Interviewer: The target is the RGS domain of Regulator of G-protein signaling 1 from Xenopus tropicalis: SLEKLLISEDGQSVFREFLKSEFSEENIEFWLACEDYKATNDSEELRCKANVIYQEFIQPNANKQINIDFSTRNSVTKDLLEPTITTFNDAQKMIFILMERDSYPRFLKSEIFLRLA

The starting nanobody, numbered sequentially along its chain, is: DVQLVESGGGLVQPGGSLRLSCAASGRTVKDSTMGWFRQAPGKEREFIGAIRVSGGTTYYALSEKGRFTISRDNSKNTLYLQMNSLRPEDTAVYYCAARRPGLLVPPSDARYWGQGTLVTVSS

The two are predicted to dock like this:
Amino acid sequence: SLEKLLISEDGQSVFREFLKSEFSEENIEFWLACEDYKATNDSEELRCKANVIYQEFIQPNANKQINIDFSTRNSVTKDLLEPTITTFNDAQKMIFILMERDSYPRFLKSEIFLRLA
Amino acid sequence: DVQLVESGGGLVQPGGSLRLSCAASGRTVKDSTMGWFRQAPGKEREFIGAIRVSGGTTYYALSEKGRFTISRDNSKNTLYLQMNSLRPEDTAVYYCAARRPGLLVPPSDARYWGQGTLVTVSS
Repeated sequence: SLEKLLISEDGQSVFREFLKSEFSEENIEFWLACEDYKATNDSEELRCKANVIYQEFIQPNANKQINIDFSTRNSVTKDLLEPTITTFNDAQKMIFILMERDSYPRFLKSEIFLRLA
Repeated sequence: DVQLVESGGGLVQPGGSLRLSCAASGRTVKDSTMGWFRQAPGKEREFIGAIRVSGGTTYYALSEKGRFTISRDNSKNTLYLQMNSLRPEDTAVYYCAARRPGLLVPPSDARYWGQGTLVTVSS
């Protein structure tokens, strides 16, 4: 399953390589950044990480902008003033479902995956 | 495994500039986040800034005021820290650090450390 693939560093690395070949690596990079964000204990560090995630993946001109709906993007933008551990949860779930329904089935048939099997 | 070797530290006069280098090697460098920290005498190790190796942007500590710039050479596994308008309070051991994919902010995020390079800013 995609969940099991993303638990391991090896699985993350090979799936990232596949997503790079489809020009969609921002999805796993965002997902992993959110996992790291949720593990952060200090509020100042949390705020710093939230701003990095927003600038890289969310803002209108982000270099690696992820495909999420307007209401989710708006909610994250509003929460940036006082981010919490849950700030990116909805966006992260949307991106996981996107990868699970679109990229992951193609990955299982890919040369990258079959080379490892 | 990621191995990190800093260089470029030394003595510099106030107002001067210095560029630090961090040579990185290892199988997981392409998937890592790399960054710079410093530790002044008697203080805790302080985050300066970082870059995600795989196509990410640079980011800096919220307290950073723009005197320091992080860059990476795409053809090399080398991270740079350009330090301008140096002041005596910038005297510290500067460390290169790395981790697996994720954001590198507190020292506890780092999995790999270099040995450090001493920067002394004095007349």

Designer: All structures and binding outcomes here are computed predictions rather than measurements.

Interviewer: Does R99->K, in the binder's CDR3 loop, reduce affinity?

Designer: No, predicted affinity seems steady, so the starting design remains our reference. R99 has no consistent partner. In a shifted pose, lysine rests on target F23, hydrogen-bonds to its backbone and forms a salt bridge with target E26, all without evident benefit.

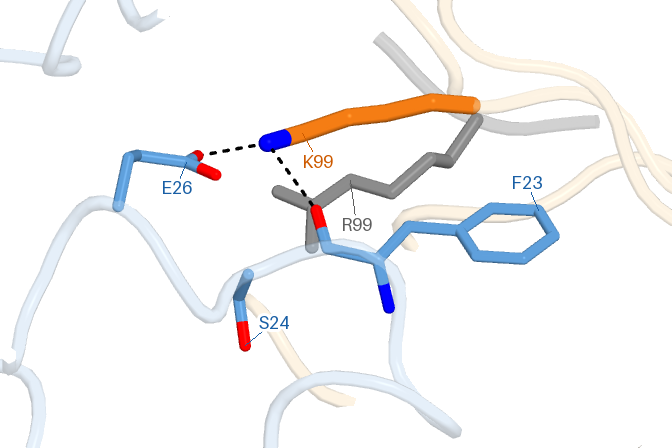
R99->K near target F23, S24 and E26, with the old binder overlaid on the new pose, the old side chain gray, the new one orange and target residues blue. Here and below, any dashes link polar atoms that lie close in one sampled model; the description keeps to bonds found in a majority of the models.

Interviewer: Is the R52->W candidate, changed in CDR2, going to bind worse?

Designer: Yes, it's predicted to, and we keep arginine. R52 has no stable contact in the reference, and the tryptophan candidate can't be placed reliably, so contacts don't explain the loss.

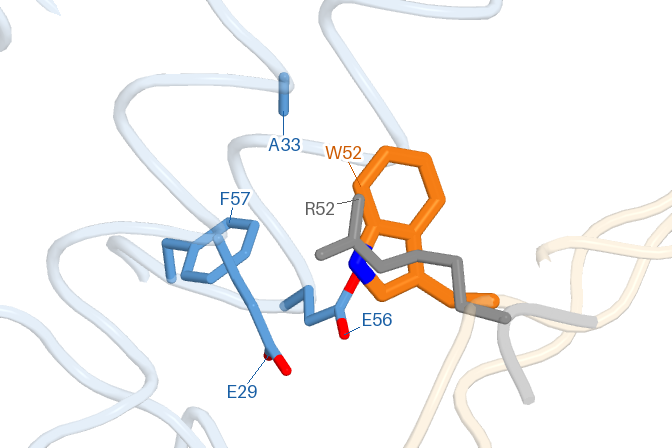
R52->W overlaid on the earlier pose, near target E29, A33, E56 and F57.

Interviewer: Say whether P106->D in CDR3 raises binding.

Designer: It doesn't; it lowers predicted binding, and the reference stands. Proline makes no lasting contact, and with the negatively charged aspartate the binder's position is uncertain.

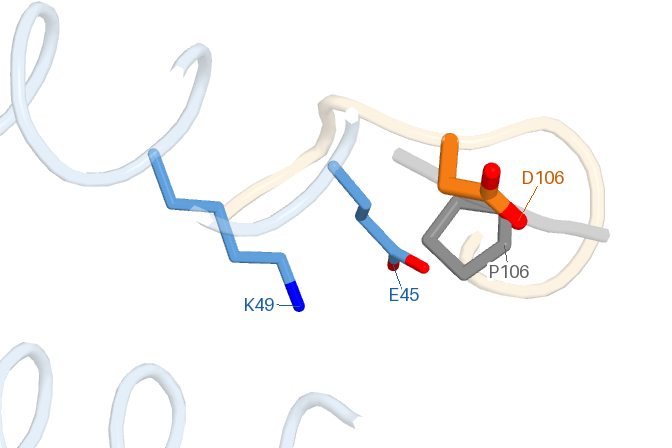
P106->D with target E45 and K49.

Interviewer: What's the verdict on P106->E?

Designer: Unfavourable, with weaker predicted binding, so it's dropped. The longer acid also gives no dependable pose. Negative charge may be unwelcome here, but that is only an inference.

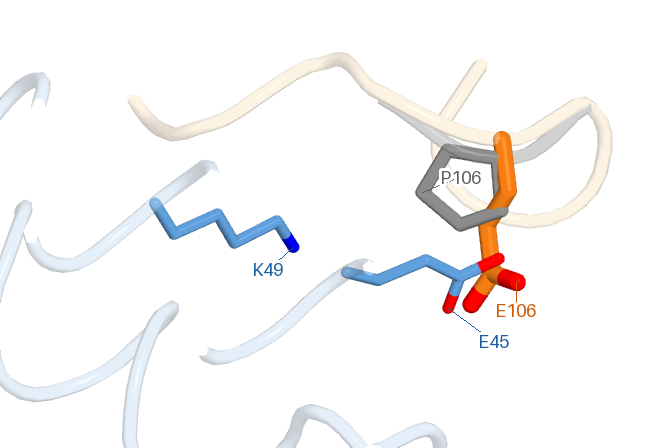
P106->E overlaid on the earlier pose, near target E45 and K49.

Interviewer: Does L103->R in CDR3 reduce affinity?

Designer: Yes, computed affinity seems to decrease, so leucine stays. A hydrophobic side chain with no regular partner becomes a charged one, and the resulting complex is too uncertain to reveal a cause.

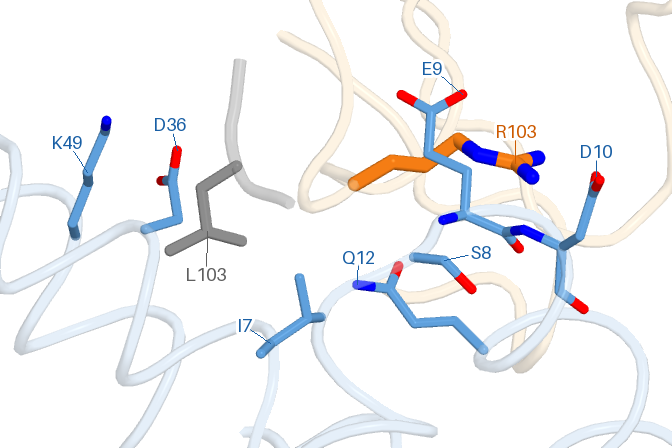
L103->R overlaid on the earlier pose, with target residues including E9, D10, D36 and K49.

Interviewer: Is the R99->Y candidate going to bind worse?

Designer: Yes, worse in the prediction, and it's set aside. Arginine has no firm contact to lose, and tyrosine yields no trustworthy pose. Since lysine is tolerated, positive charge may matter here.

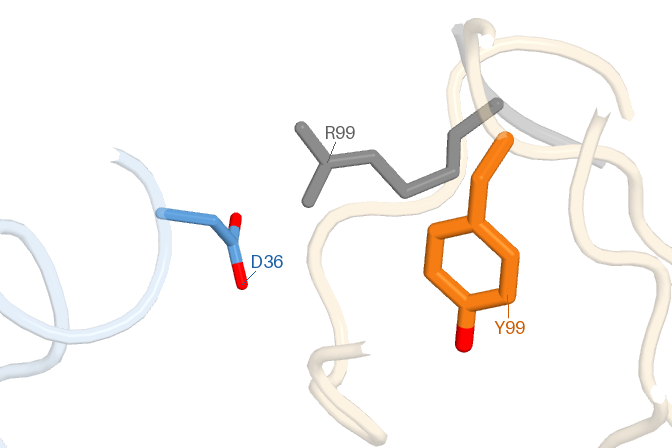
R99->Y overlaid on the earlier pose, near target D36.

Interviewer: Say whether P101->N in CDR3 raises binding.

Designer: It does, by a large predicted margin, and this becomes the reference. Where proline has no consistent contact, asparagine hydrogen-bonds to target Q12 and lies against L32. The pose shifts, bringing binder D31 against target R16, and binder R52 against target E56 and F57. Replacing proline both frees the backbone and adds a polar amide, and either could help the loop settle against these helices.

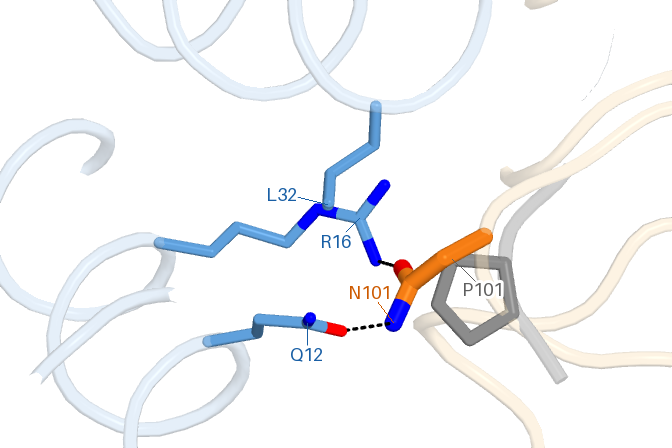
P101->N with target Q12, R16 and L32.

Interviewer: What's the verdict on V105->I in CDR3?

Designer: Neutral. Predicted binding is about unchanged, so valine stays. It nestles against target E45, C48 and K49, while isoleucine touches C48 and K49. The extra bulk appears to add nothing.

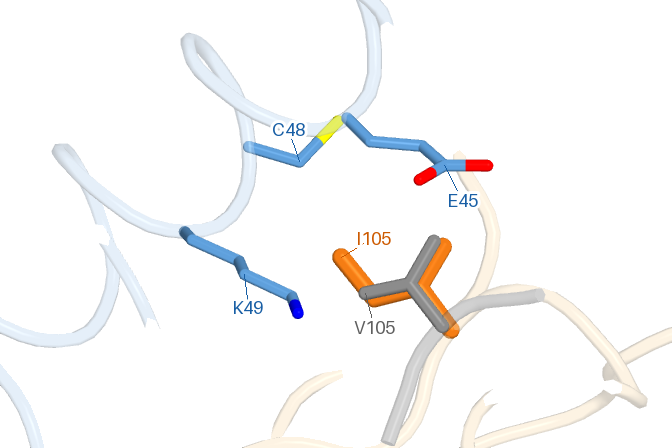
V105->I with target E45, C48 and K49.

Interviewer: On this reference, does R52->W reduce affinity?

Designer: Yes, modelled affinity seems to decrease, and we retain arginine. R52 now forms salt bridges with target E29 and E56, despite the positive target K64 nearby. Tryptophan lies against target E29, A33 and F57 but cannot pair with the acids, which probably costs more than its ring contributes.

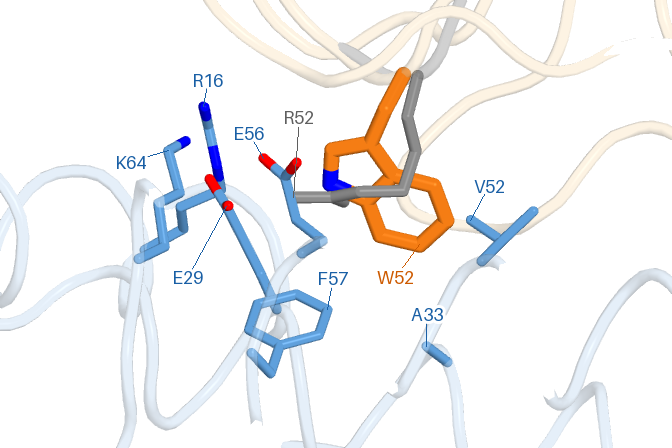
R52->W with target residues including E29, A33, E56, F57 and K64.

Interviewer: Is the P106->S candidate going to bind worse?

Designer: No, it's expected to bind better, and it becomes the reference. Proline simply rests against target E45, whereas serine also hydrogen-bonds to it. Elsewhere, binder R27 gains a salt bridge with target D10, while binder D31 loses its packing against target R16. A neutral hydroxyl plausibly suits an acidic neighbour that would repel aspartate or glutamate.

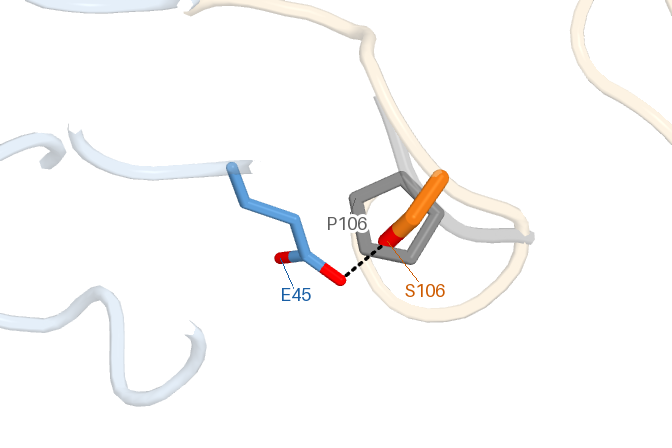
P106->S with target E45.

Interviewer: Say whether R99->K raises binding in this setting.

Designer: It doesn't; predicted binding is flat, so R99 stays. Both side chains form a salt bridge with target D36 and sit near the like-charged target K49. Either positive residue seems to serve.

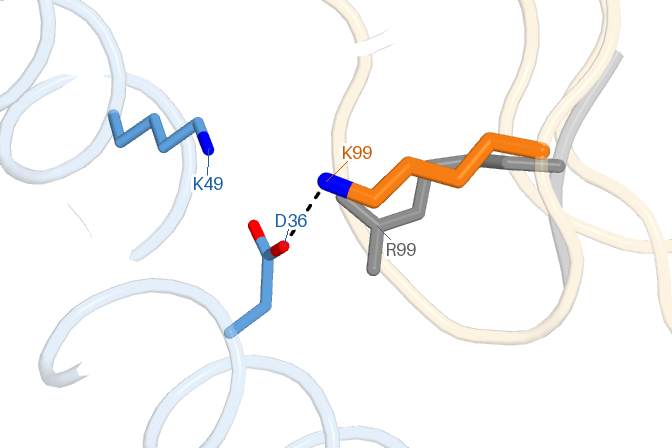
R99->K with target D36 and K49.

Interviewer: What's the verdict on K30->D in CDR1?

Designer: Favourable: predicted binding improves, and this candidate is the new reference. Lysine only grazes target S13 and R16, while aspartate forms salt bridges with target R16 and K20. Reversing the charge appears to match this basic stretch of helix. Binder S54 also gains hydrogen bonds to target E29 and K64, although binder R27 and D31 give up their salt bridges.

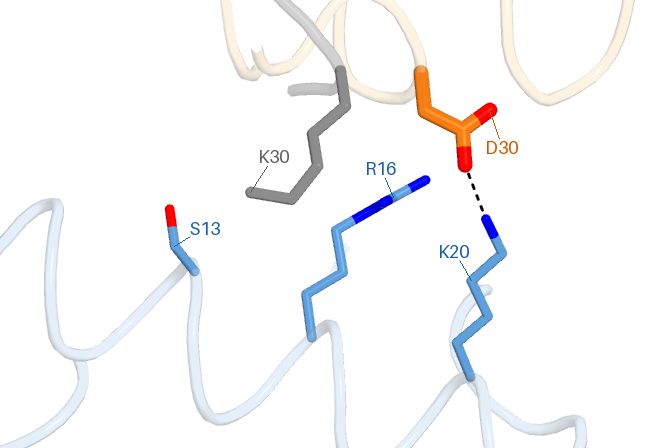
K30->D with target S13, R16 and K20.

Interviewer: Does Y59->D in CDR2 reduce affinity?

Designer: Yes, predicted affinity falls sharply, so tyrosine stays. It sits against target V52, which aspartate scarcely reaches. A short, charged group is probably a poor partner for that hydrophobic side chain. Binder D30 also loses its salt bridges, and new ones from binder D31 and R52 apparently don't compensate.

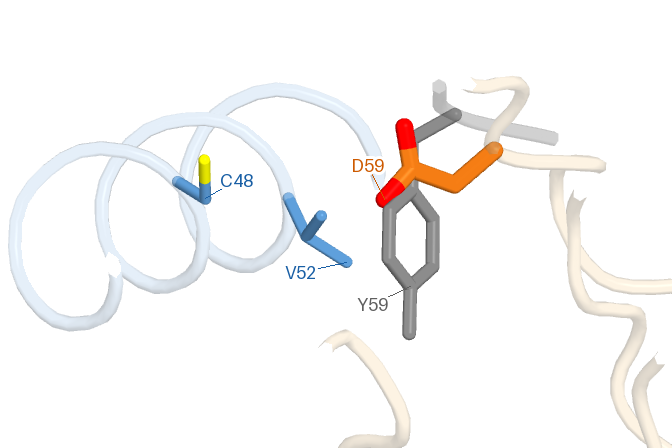
Y59->D with target C48 and V52.

Interviewer: Is the R52->N candidate going to bind worse?

Designer: Yes, far worse by prediction, and the reference holds. Arginine lies against target E56 and forms a salt bridge with it, while asparagine merely brushes target V52 and E56. It seems to lack both the reach and the charge. The backbone hydrogen bond from binder G55 to target N63 disappears too.

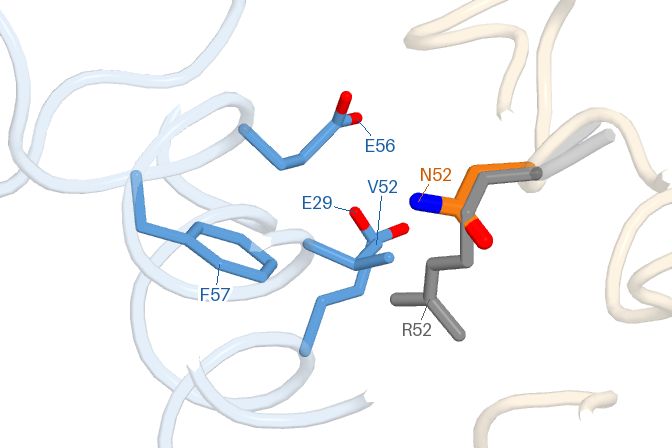
R52->N with target E29, V52, E56 and F57.

Interviewer: Say whether R100->T in CDR3 raises binding.

Designer: It doesn't; computed binding is about level, so we keep R100. Arginine hydrogen-bonds to target S13, and threonine finds no lasting partner, which suggests that bond is dispensable.

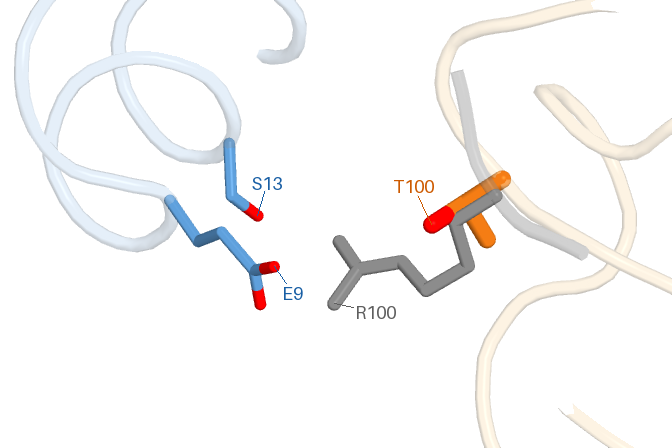
R100->T with target E9 and S13.

Interviewer: What's the verdict on S54->K in CDR2?

Designer: Unfavourable, with much weaker predicted binding, so serine stays. Its hydrogen bonds to target E29 and K64 give way to salt bridges with target E25 and E29. But lysine also presses against the positive target K64, and binder D30, G55 and T57 each lose a contact. The longer side chain may disturb the surrounding fit more than its salt bridges repay.

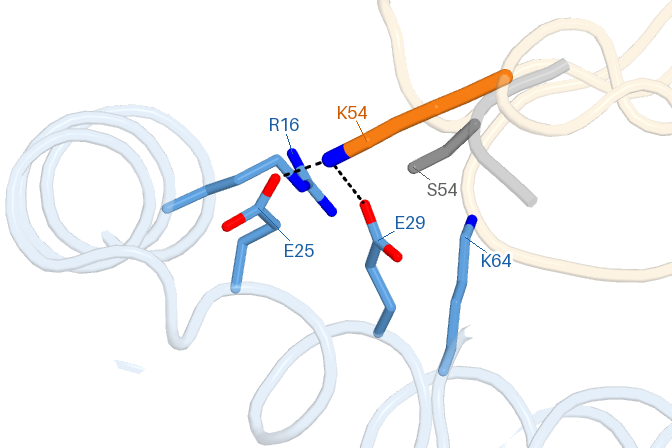
S54->K with target R16, E25, E29 and K64.

Interviewer: Does Y59->I reduce affinity?

Designer: Yes, modelled affinity drops steeply, and the reference is unchanged. Isoleucine still touches target V52, but binder D30 loses its salt bridge to target R16, and binder G55 and T57 lose contacts with target N63 and Q55, respectively. Hydrophobic character alone seems insufficient.

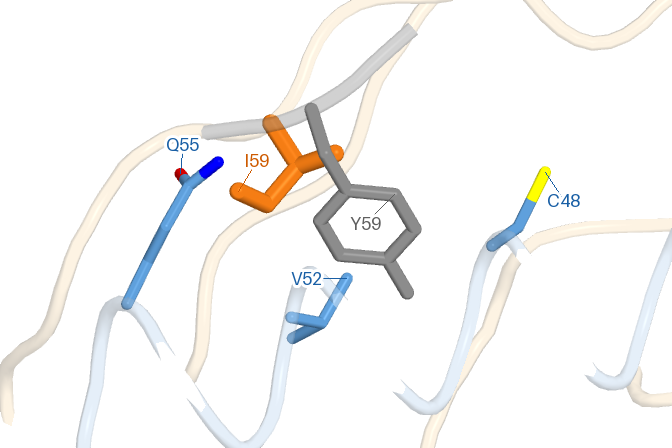
Y59->I with target C48, V52 and Q55.

Interviewer: Is the R52->K candidate going to bind worse?

Designer: Yes, it's predicted to be far worse, so arginine remains. Lysine preserves the packing and salt bridge with target E56, yet binder G55 loses its bond to target N63, and binder T57 loses its packing against target Q55 and hydrogen bond to E56. Arginine's broad guanidinium group may support the loop's position in a way that charge alone cannot.

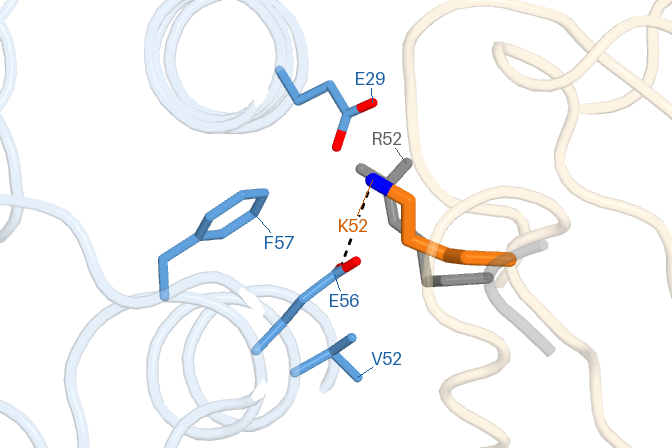
R52->K with target E29, V52, E56 and F57.

Interviewer: Say whether Y59->V raises binding.

Designer: It doesn't; it lowers predicted binding, and we keep tyrosine. Valine maintains contact with target V52, and binder R52 and T57 now touch that residue too. This might explain why valine costs less than isoleucine or aspartate, though none matches the aromatic side chain.

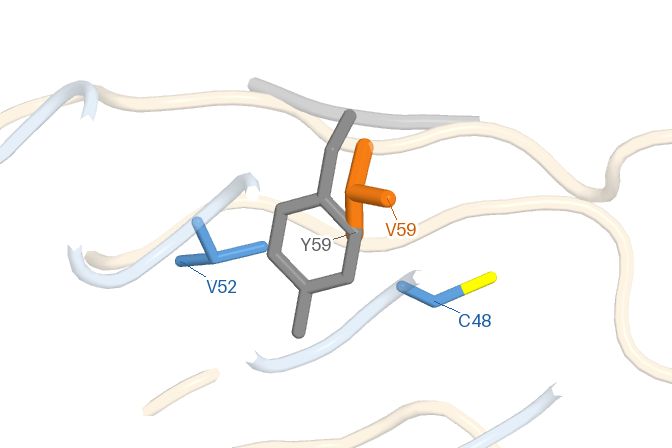
Y59->V with target C48 and V52.

Interviewer: Which design comes out best overall?

Designer: The one carrying K30->D, P101->N and P106->S, which is predicted to bind far better than the start: DVQLVESGGGLVQPGGSLRLSCAASGRTVDDSTMGWFRQAPGKEREFIGAIRVSGGTTYYALSEKGRFTISRDNSKNTLYLQMNSLRPEDTAVYYCAARRNGLLVSPSDARYWGQGTLVTVSS

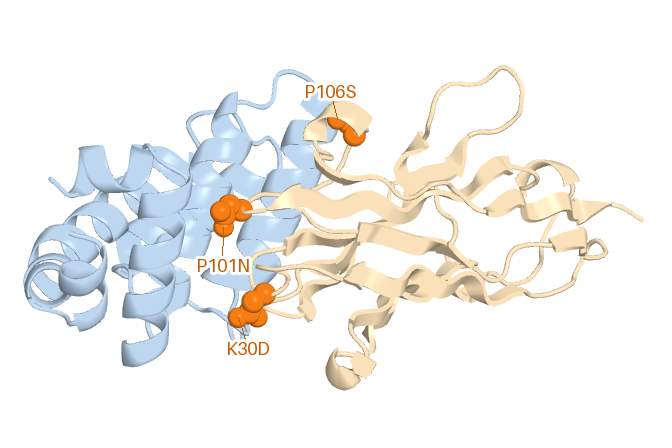
The whole final complex, with the target pale blue, the binder pale orange and side chains that differ from the start as orange spheres.

Interviewer: What does this target want from a binder?

Designer: The predictions favour matching charge patch by patch. That means an acid at binder position 30 facing target R16 and K20, arginine or lysine at binder 99 facing target D36, and specifically arginine at binder 52 facing target E56.

In CDR2 they also favour a small hydrogen-bonding serine at 54, for target E29 and K64, and tyrosine at binder 59 against target V52. Binder G55 and T57 add hydrogen bonds, and every large predicted drop coincides with losing the G55 bond to target N63.

In CDR3 they favour asparagine over proline at 101 and serine over proline at 106. In the final complex these rest against target L32 and E45 without their earlier hydrogen bonds, so those bonds may not be the whole benefit. Binder L103 and V105 supply hydrophobic packing along the target helix from E45 to I53. Isoleucine at binder 105 and threonine at 100 are tolerated.

The predictions argue against acids at binder 106, arginine at 103, tyrosine at 99, lysine at 54, smaller side chains at 59, and replacing R52, even with a residue of the same charge.